# Mutating a nanobody against competence protein ComFB

The target was competence protein ComFB from Paenibacillaceae: MVRNLMEEIVKQCLDEMMGAQESLKGCDVKTQDDIMAIALNSLPPKYVSSLQGEMFIKAQAQQMKPEVYRELSLAAEKVLNYSRKSEFQQPSE

The starting nanobody, numbered sequentially rather than by an antibody scheme, was: QVQLVESGGGLVQAEGSLRLSCLVSGDISIIFFMGWYRQAPGKQREFVARIYPGDVTEYADSVRGRFTISKDNSKKTLYLQMGSLQPEDTAVYYCRLGALSGYWGQGTQVTVSS

Predicted structure:
């Protein structure tokens, strides 16, 4: 079966970032999904169909980390900055 | 209000070292990467180094192996340790936080004499 291994790589990196930064640590599942979706749409997919293909891509995952972290950081800034503005810009203002 | 105060620039001889600092104040809870950029006279501003949560780092090829970016969260300070400096490293160095709105320091001059 064919699957995009980038989803797993991005999820692992997001978990690492959540452990390292307080503002991400408390994010709910909806917020995490939004961040992942934005990041995944900006990253090249890594489709695999075999265990050998999976092992090959995972062996290269460490080299992909700066790019994945960059896209996750941009996505997190977008998602959390929007949420912050929405709270501040409520109509009751 | 985010404020950035850069320090550590100056005049140094080739092969020398400098450490730049960027003291950060204000609410940076939604800032997820920090970095250094530089601009030499008559040239476009260029990326130097960036650091992400969990201390994942990224460097421009021209500085890899010579410069080290780091941060100290307790002091709210971003650092750039610059070693093996060459005249080509002469530039105004800028601290930057965030990507969307982007916060910039006013810059600190680094001059490397031969």
């Amino acid at each position: 079966m064919v699957r995009n291994l980038m989803e797993e790589i991005v999820k692992q990196c997001l978990d690492e970032m959540m452990g390292a930064q307080e503002s991400l640590k408390g994010c709910d599942v909806k917020t995490q999904d939004d961040i992942m979706a934005i990041a995944l749409n900006s990253l090249p997919p890594k489709y695999v169909s075999s265990l050998q293909g999976e092992m090959f891509i995972k062996a290269q995952a460490q080299q992909m980390k700066p790019e994945v972290y960059r896209e996750l950081s941009l996505a997190a800034e977008k998602v959390l900055n929007y949420s912050r503005k929405s709270e501040f810009q409520q109509p009751s203002e | 209000q985010v404020q950035l105060v850069e320090s550590g620039g100056g005049l140094v001889q080739a092969e020398g070292s400098l450490r730049l600092s960027c003291l950060v104040s204000g609410d940076i809870s939604i800032i997820f990467f920090m970095g250094w950029y530089r601009q030499a006279p008559g040239k476009q501003r260029e990326f130097v180094a960036r650091i992400y949560p969990g201390d994942v780092t990224e460097y421009a090829d021209s500085v890899r192996g010579r410069f080290t970016i780091s941060k100290d969260n307790s002091k709210k300070t971003l650092y750039l340790q610059m070693g093996s400096l060459q005249p080509e490293d002469t530039a105004v160095y800028y601290c930057r936080l965030g990507a969307l709105s982007g916060y910039w320091g006013q810059g600190t001059q680094v001059t490397v004499s031969s």

All structures and all effects of sequence changes were predicted by computer, not measured.

## I30V + F33W + L100F

Predicted affinity fell sharply with I30V + F33W + L100F. In the starting nanobody, the first baseline, Ile30 lay against target Leu80 and Asn81, Phe33 against target Leu74, and Leu100 against target Glu77 and Lys78. The mutant could not be placed reliably, and no single mutation could be blamed.

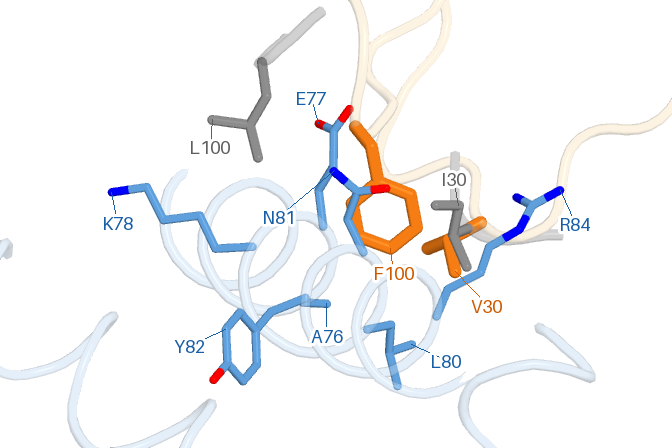
L100F and I30V laid onto the baseline pose near target Glu77, Lys78, Leu80 and Asn81, with old side chains gray, new ones orange and target residues blue. Only one of the repeated predictions is pictured each time, with dashes for its possible hydrogen bonds; the text follows the consensus of the predictions, so the two can differ.

## I30Q + F32V

I30Q + F32V gave a much poorer predicted binder, with no dependable pose. Binder Phe32 had reached across target Gln21, Leu24, Ser73, Ala76, Glu77 and Leu80. Valine may have been too short for that patch, although the polar glutamine replacing binder Ile30 could also have hurt.

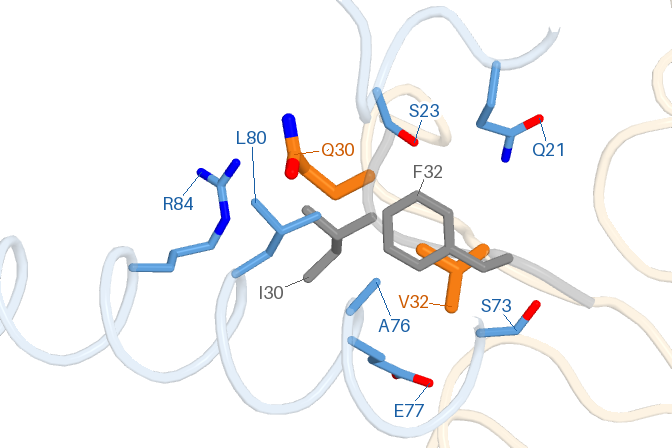
F32V and I30Q near target Gln21, Ser73, Ala76 and Leu80.

## F32Q + G54R + L100I

F32Q + G54R + L100I was computed to be strongly unfavorable. It made the binder's well-packed Phe32 polar, added a charge where Gly54 had grazed target Ala20, and altered the branching of binder Leu100. No credible complex emerged to tell these effects apart.

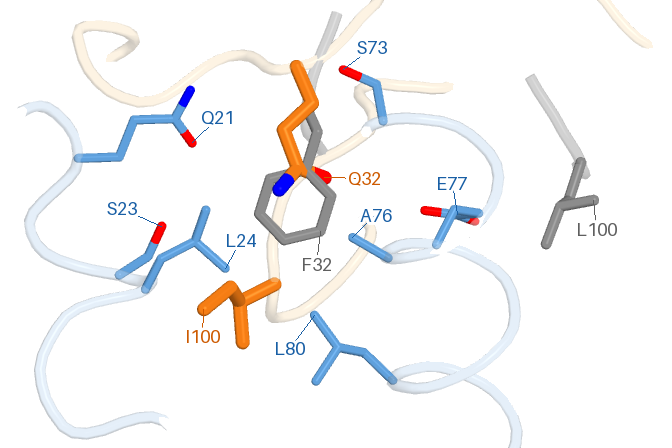
F32Q and L100I near target Leu24, Ser73, Ala76 and Glu77.

## S29E + Y52F + L100W

With S29E + Y52F + L100W, predicted affinity was far lower. Binder Ser29 had shared a backbone hydrogen bond with target Ser23, and binder Tyr52 had rested on target Tyr69, Arg70 and Ser73. The new charge, the missing tyrosine hydroxyl or the bulky tryptophan might each have mattered, but the mutant's placement was too uncertain to say.

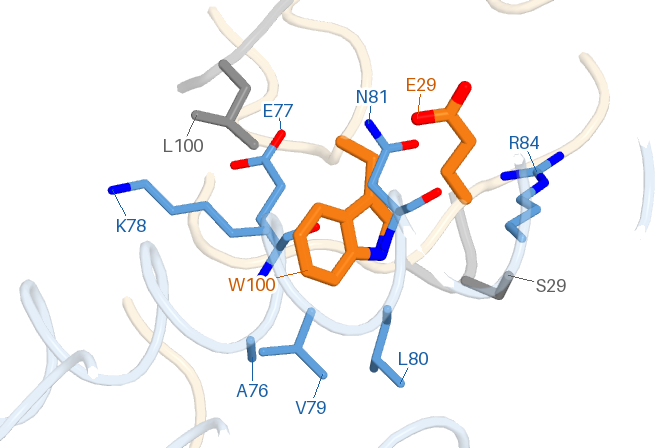
L100W and S29E superimposed on the baseline pose, with target Glu77, Lys78 and Asn81.

## D27L + G54Y + G98Q

D27L + G54Y + G98Q also lowered predicted affinity steeply and left the pose unresolved. Leucine could not keep the salt bridge from binder Asp27 to target Arg84. Meanwhile, large side chains replaced two binder glycines that had only brushed target Ala20 and Glu77.

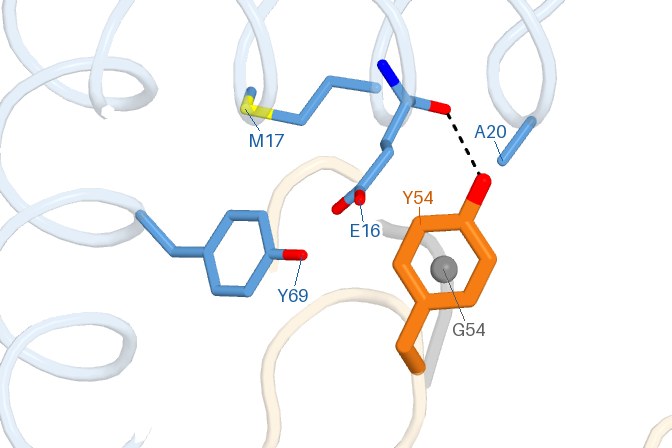
G54Y near target Glu16, Met17, Ala20 and Tyr69.

## F33L

Predicted affinity rose with F33L, and this design became the baseline. Binder Phe33 had contacted target Leu74, whereas Leu33 settled against target Ser73. Elsewhere, binder Ser101 gained hydrogen bonds to target Glu77. A smaller, still hydrophobic side chain perhaps let the CDR3 loop sit better against the target helix.

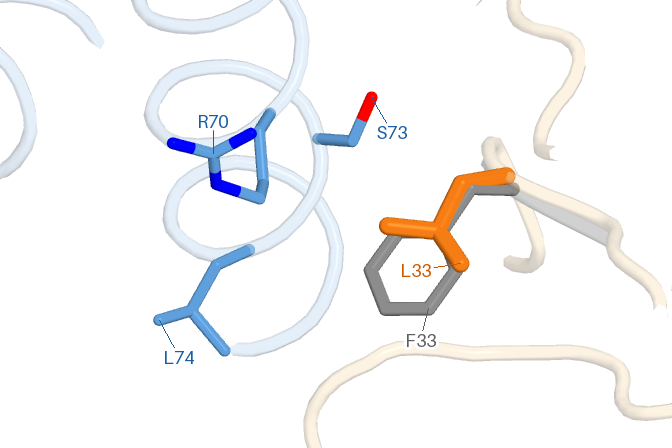
F33L near target Arg70, Ser73 and Leu74.

## G98F + A99S

Adding G98F + A99S made a far poorer predicted binder with no trustworthy pose. Binder Ala99 had touched target Leu74 and formed a backbone hydrogen bond with target Glu77. A more polar residue there, or a ring replacing the neighboring glycine, could have disturbed that close approach.

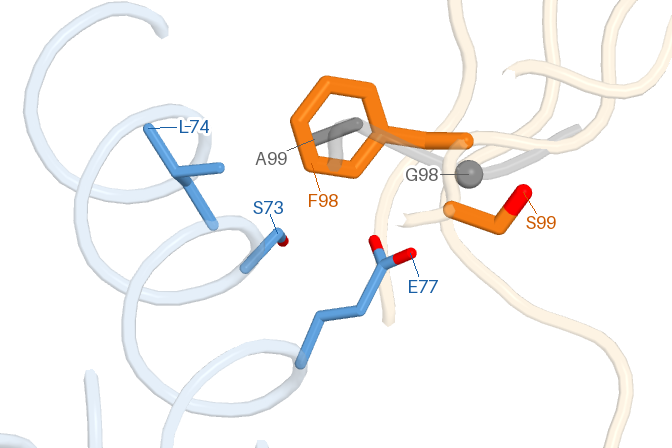
A99S and G98F overlaid on the baseline pose beside target Ser73, Leu74 and Glu77.

## G98T

G98T alone was computed to be highly unfavorable, and the nanobody again lacked a reliable placement. Binder Gly98 had hardly touched target Glu77, so lost contacts explained little. The loop probably needed glycine's small size or backbone freedom.

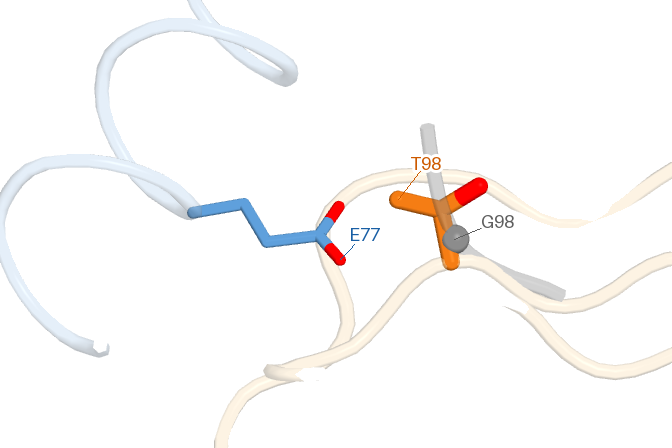
G98T laid onto the baseline pose beside target Glu77.

## Y52N + T57S

Y52N + T57S brought a large fall in predicted affinity and no convincing complex. Binder Tyr52 had covered target Tyr69 and Arg70, while binder Thr57 only skimmed target Pro66. Losing the aromatic ring seemed the likelier cause, though it was not tested alone.

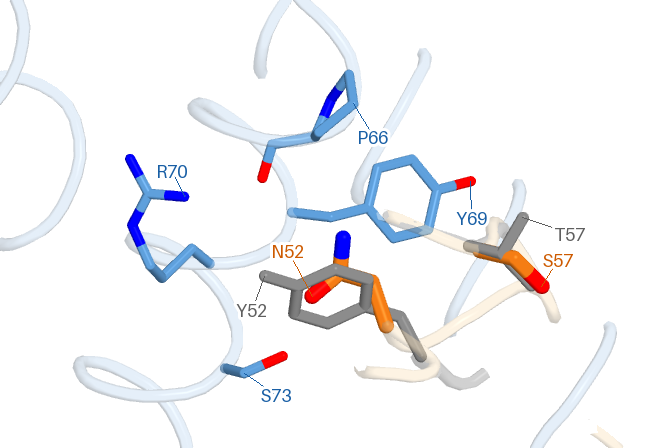
Y52N and T57S overlaid on the baseline pose near target Pro66, Tyr69 and Arg70.

## S29A

Predicted affinity was much lower with S29A, and the pose became uncertain. Binder Ser29 had made a backbone hydrogen bond with target Ser23, but that contact did not clearly explain so large an effect from removing a hydroxyl.

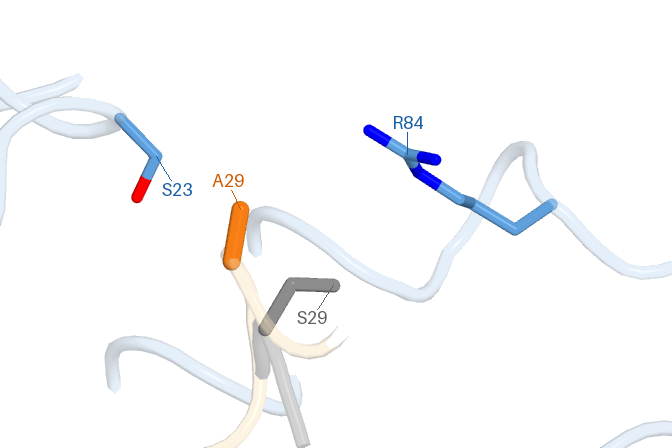
S29A with target Ser23 and Arg84.

## F32W

F32W produced a much poorer predicted binder. The tryptophan kept contact with target Leu24, Ser73 and Ala76 and reached Leu14 and Met17, but gave up Gln21, Leu80 and the backbone hydrogen bond to Ser73. Binder Ser29, Ile31 and Ser101 also lost hydrogen bonds, to target Ser23, Gln21 and Glu77 respectively. The larger ring apparently found room at its neighbors' expense.

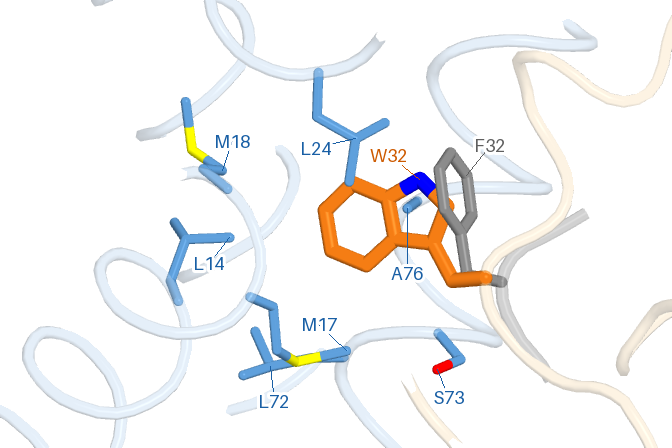
F32W among target Leu14, Met17, Leu24, Ser73 and Ala76.

## L33M + G54F + L100F

L33M + G54F + L100F was computed to be favorable, and all three mutations entered the baseline. Where glycine had scarcely reached target Ala20, binder Phe54 spread over target Glu16, Met17, Ala20 and Tyr69, a largely nonpolar surface suited to a ring. Binder Phe100 kept leucine's packing on target Glu77 and Lys78 and added Leu74, though without the backbone hydrogen bond to Glu77. Binder Met33 traded packing on target Ser73 for a backbone hydrogen bond to Glu77.

Nearby, binder Phe32 reached target Met17 and moved its backbone hydrogen bond from target Ser73 to Glu77, and binder Tyr52 gained target Leu74. Binder Ile31 lost its bond to target Gln21, but binder Arg50 no longer sat near the like charge of target Arg70. Broader hydrophobic burial plausibly helped, although no one mutation could be credited.

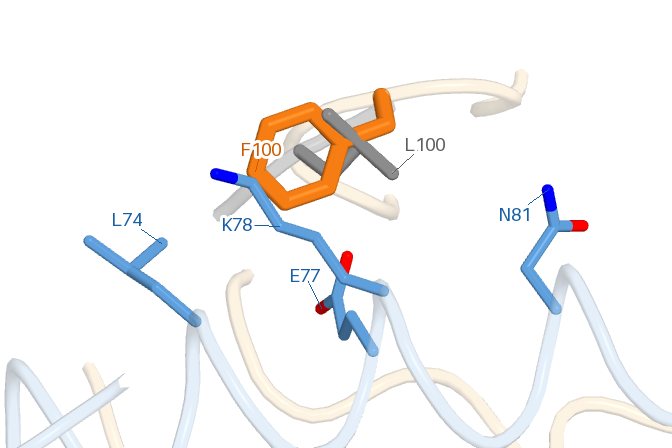
L100F near target Leu74, Glu77, Lys78 and Asn81.

## S101A

Predicted affinity was essentially unchanged by S101A, so the baseline kept serine. Binder Ser101 had by now been hydrogen bonded to target Asn81, which alanine only grazed. That bond evidently contributed little, perhaps because water could replace it.

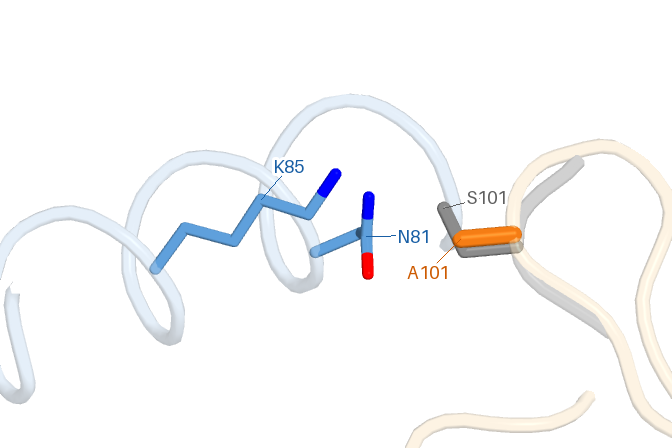
S101A near target Asn81 and Lys85.

## F32M

F32M was computed to be about neutral and was not carried forward. Methionine retained packing on target Leu24, Ser73 and Glu77 and the backbone hydrogen bond to Glu77, while dropping Met17, Gln21, Ala76 and Leu80. A flexible hydrophobic chain thus seemed an adequate substitute for the ring.

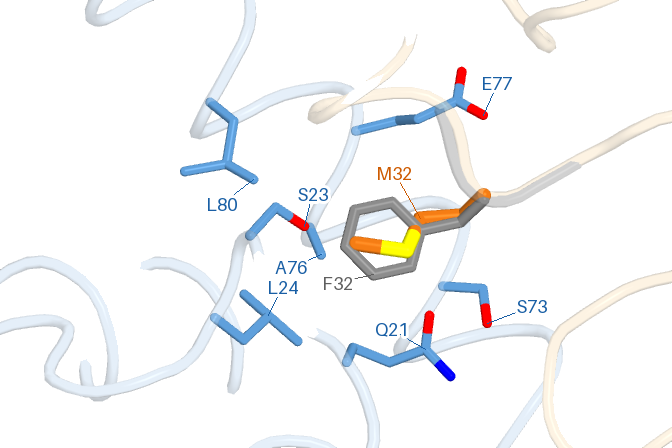
F32M near target Leu24, Ser73, Ala76 and Glu77.

## D27Q + I31Y + G98E

Predicted affinity fell a long way with D27Q + I31Y + G98E, and no firm pose was found. The design removed the charge that paired with target Arg84 and enlarged two binder residues at the edge of target Glu77. Given G98T, losing the glycine may have been enough, and glutamate could also have repelled Glu77.

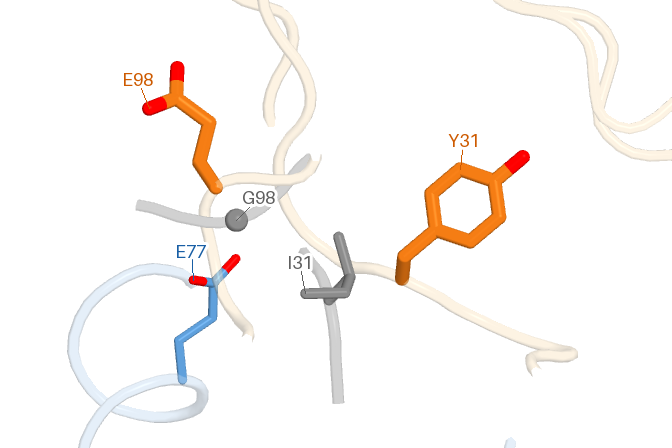
I31Y and G98E superimposed on the baseline pose beside target Glu77.

## S29K + I30E

S29K + I30E made a better predicted binder and became the baseline. The pose shifted: binder Ile30 had lain against target Leu80, Asn81 and Arg84, but Glu30 met target Gln21 and Glu22 and hydrogen bonded to the Glu22 backbone. A carboxylate suits an exposed backbone amide, even that of another acidic residue. Binder Lys29 gave up serine's bond to target Ser23 and only brushed Glu22.

Binder Met33 now packed along target Ser73, Leu74 and Glu77, while binder Phe32 let go of target Glu77 and Leu80. The gain may have come from this reseating as a whole, and neither mutation was tested alone.

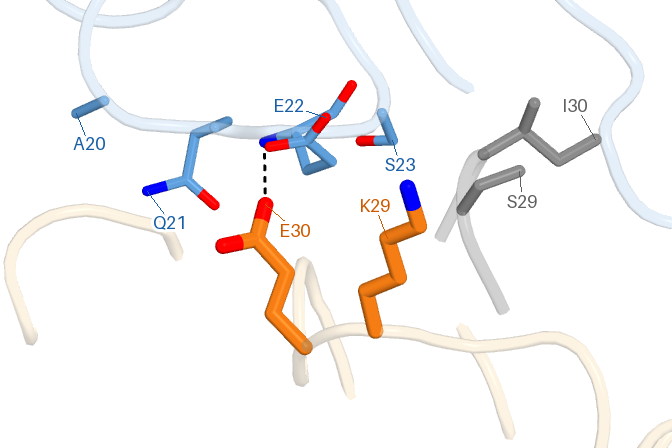
I30E and S29K near target Gln21, Glu22 and Ser23, with the old binder laid onto the new pose.

## M33F + S101D

M33F + S101D had far lower predicted affinity. The pose moved again, and binder Asp101 formed a salt bridge with target Arg84 in place of serine's backbone hydrogen bond to Glu77. Binder Phe33 kept target Leu74 and Glu77 but lost Ser73, while binder Glu30 and Phe32 came away from target Glu22 and Met17 respectively. Either the rigid ring or the new charge pair could have drawn the nanobody out of position.

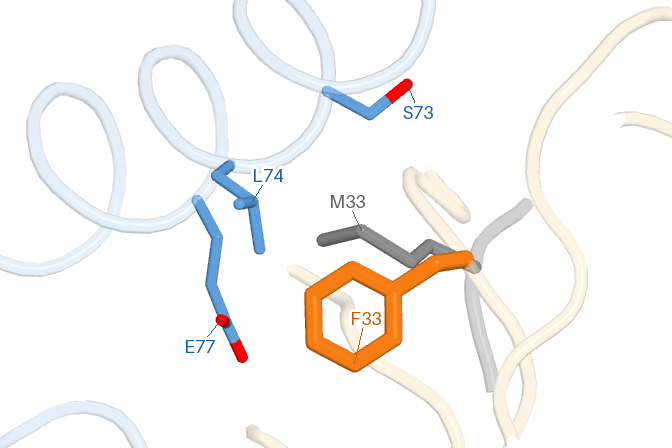
M33F near target Ser73, Leu74 and Glu77.

## What the predictions favored

The best design carried S29K + I30E + F33M + G54F + L100F, and its predicted affinity was far higher than at the start: QVQLVESGGGLVQAEGSLRLSCLVSGDIKEIFMMGWYRQAPGKQREFVARIYPFDVTEYADSVRGRFTISKDNSKKTLYLQMGSLQPEDTAVYYCRLGAFSGYWGQGTQVTVSS

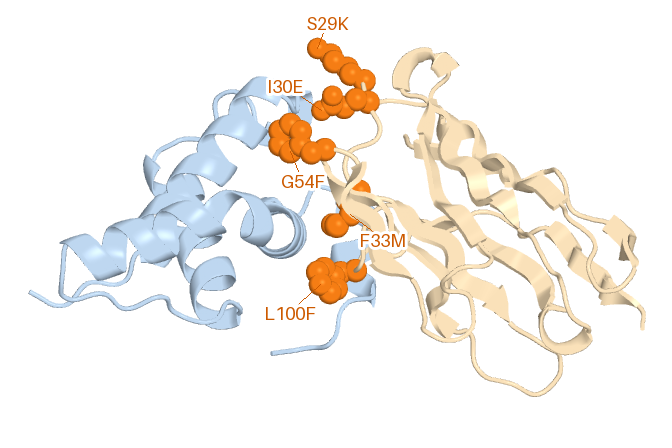
The final complex, with the target pale blue, the binder pale orange and side chains that differ from the start as orange spheres.

The predictions favored a mostly hydrophobic binder face against the target's helices, edged with hydrogen bonds. In the confidently modelled final complex, binder Phe32 bridged target Met17, Leu24 and Ala76, and binder Met33 and Tyr52 covered target Ser73 and Leu74. Binder Phe54 and Val56 met target Tyr69, and binder Phe100 lay over target Leu74 and Lys78. Binder residues 99 to 101 held target Glu77 through backbone hydrogen bonds, and binder Glu30 engaged the backbone of target Glu22.

On the binder, the predictions favored phenylalanine or methionine at 32, leucine or methionine over an aromatic at 33, and glycine at 98. Phenylalanines at 54 and 100 and the Lys29 and Glu30 pair were supported only in combination, as was keeping Tyr52. The changes to avoid were tryptophan at 32, probably short or polar residues there too, any side chain at 98, and alanine at 29, at least in the earlier pose.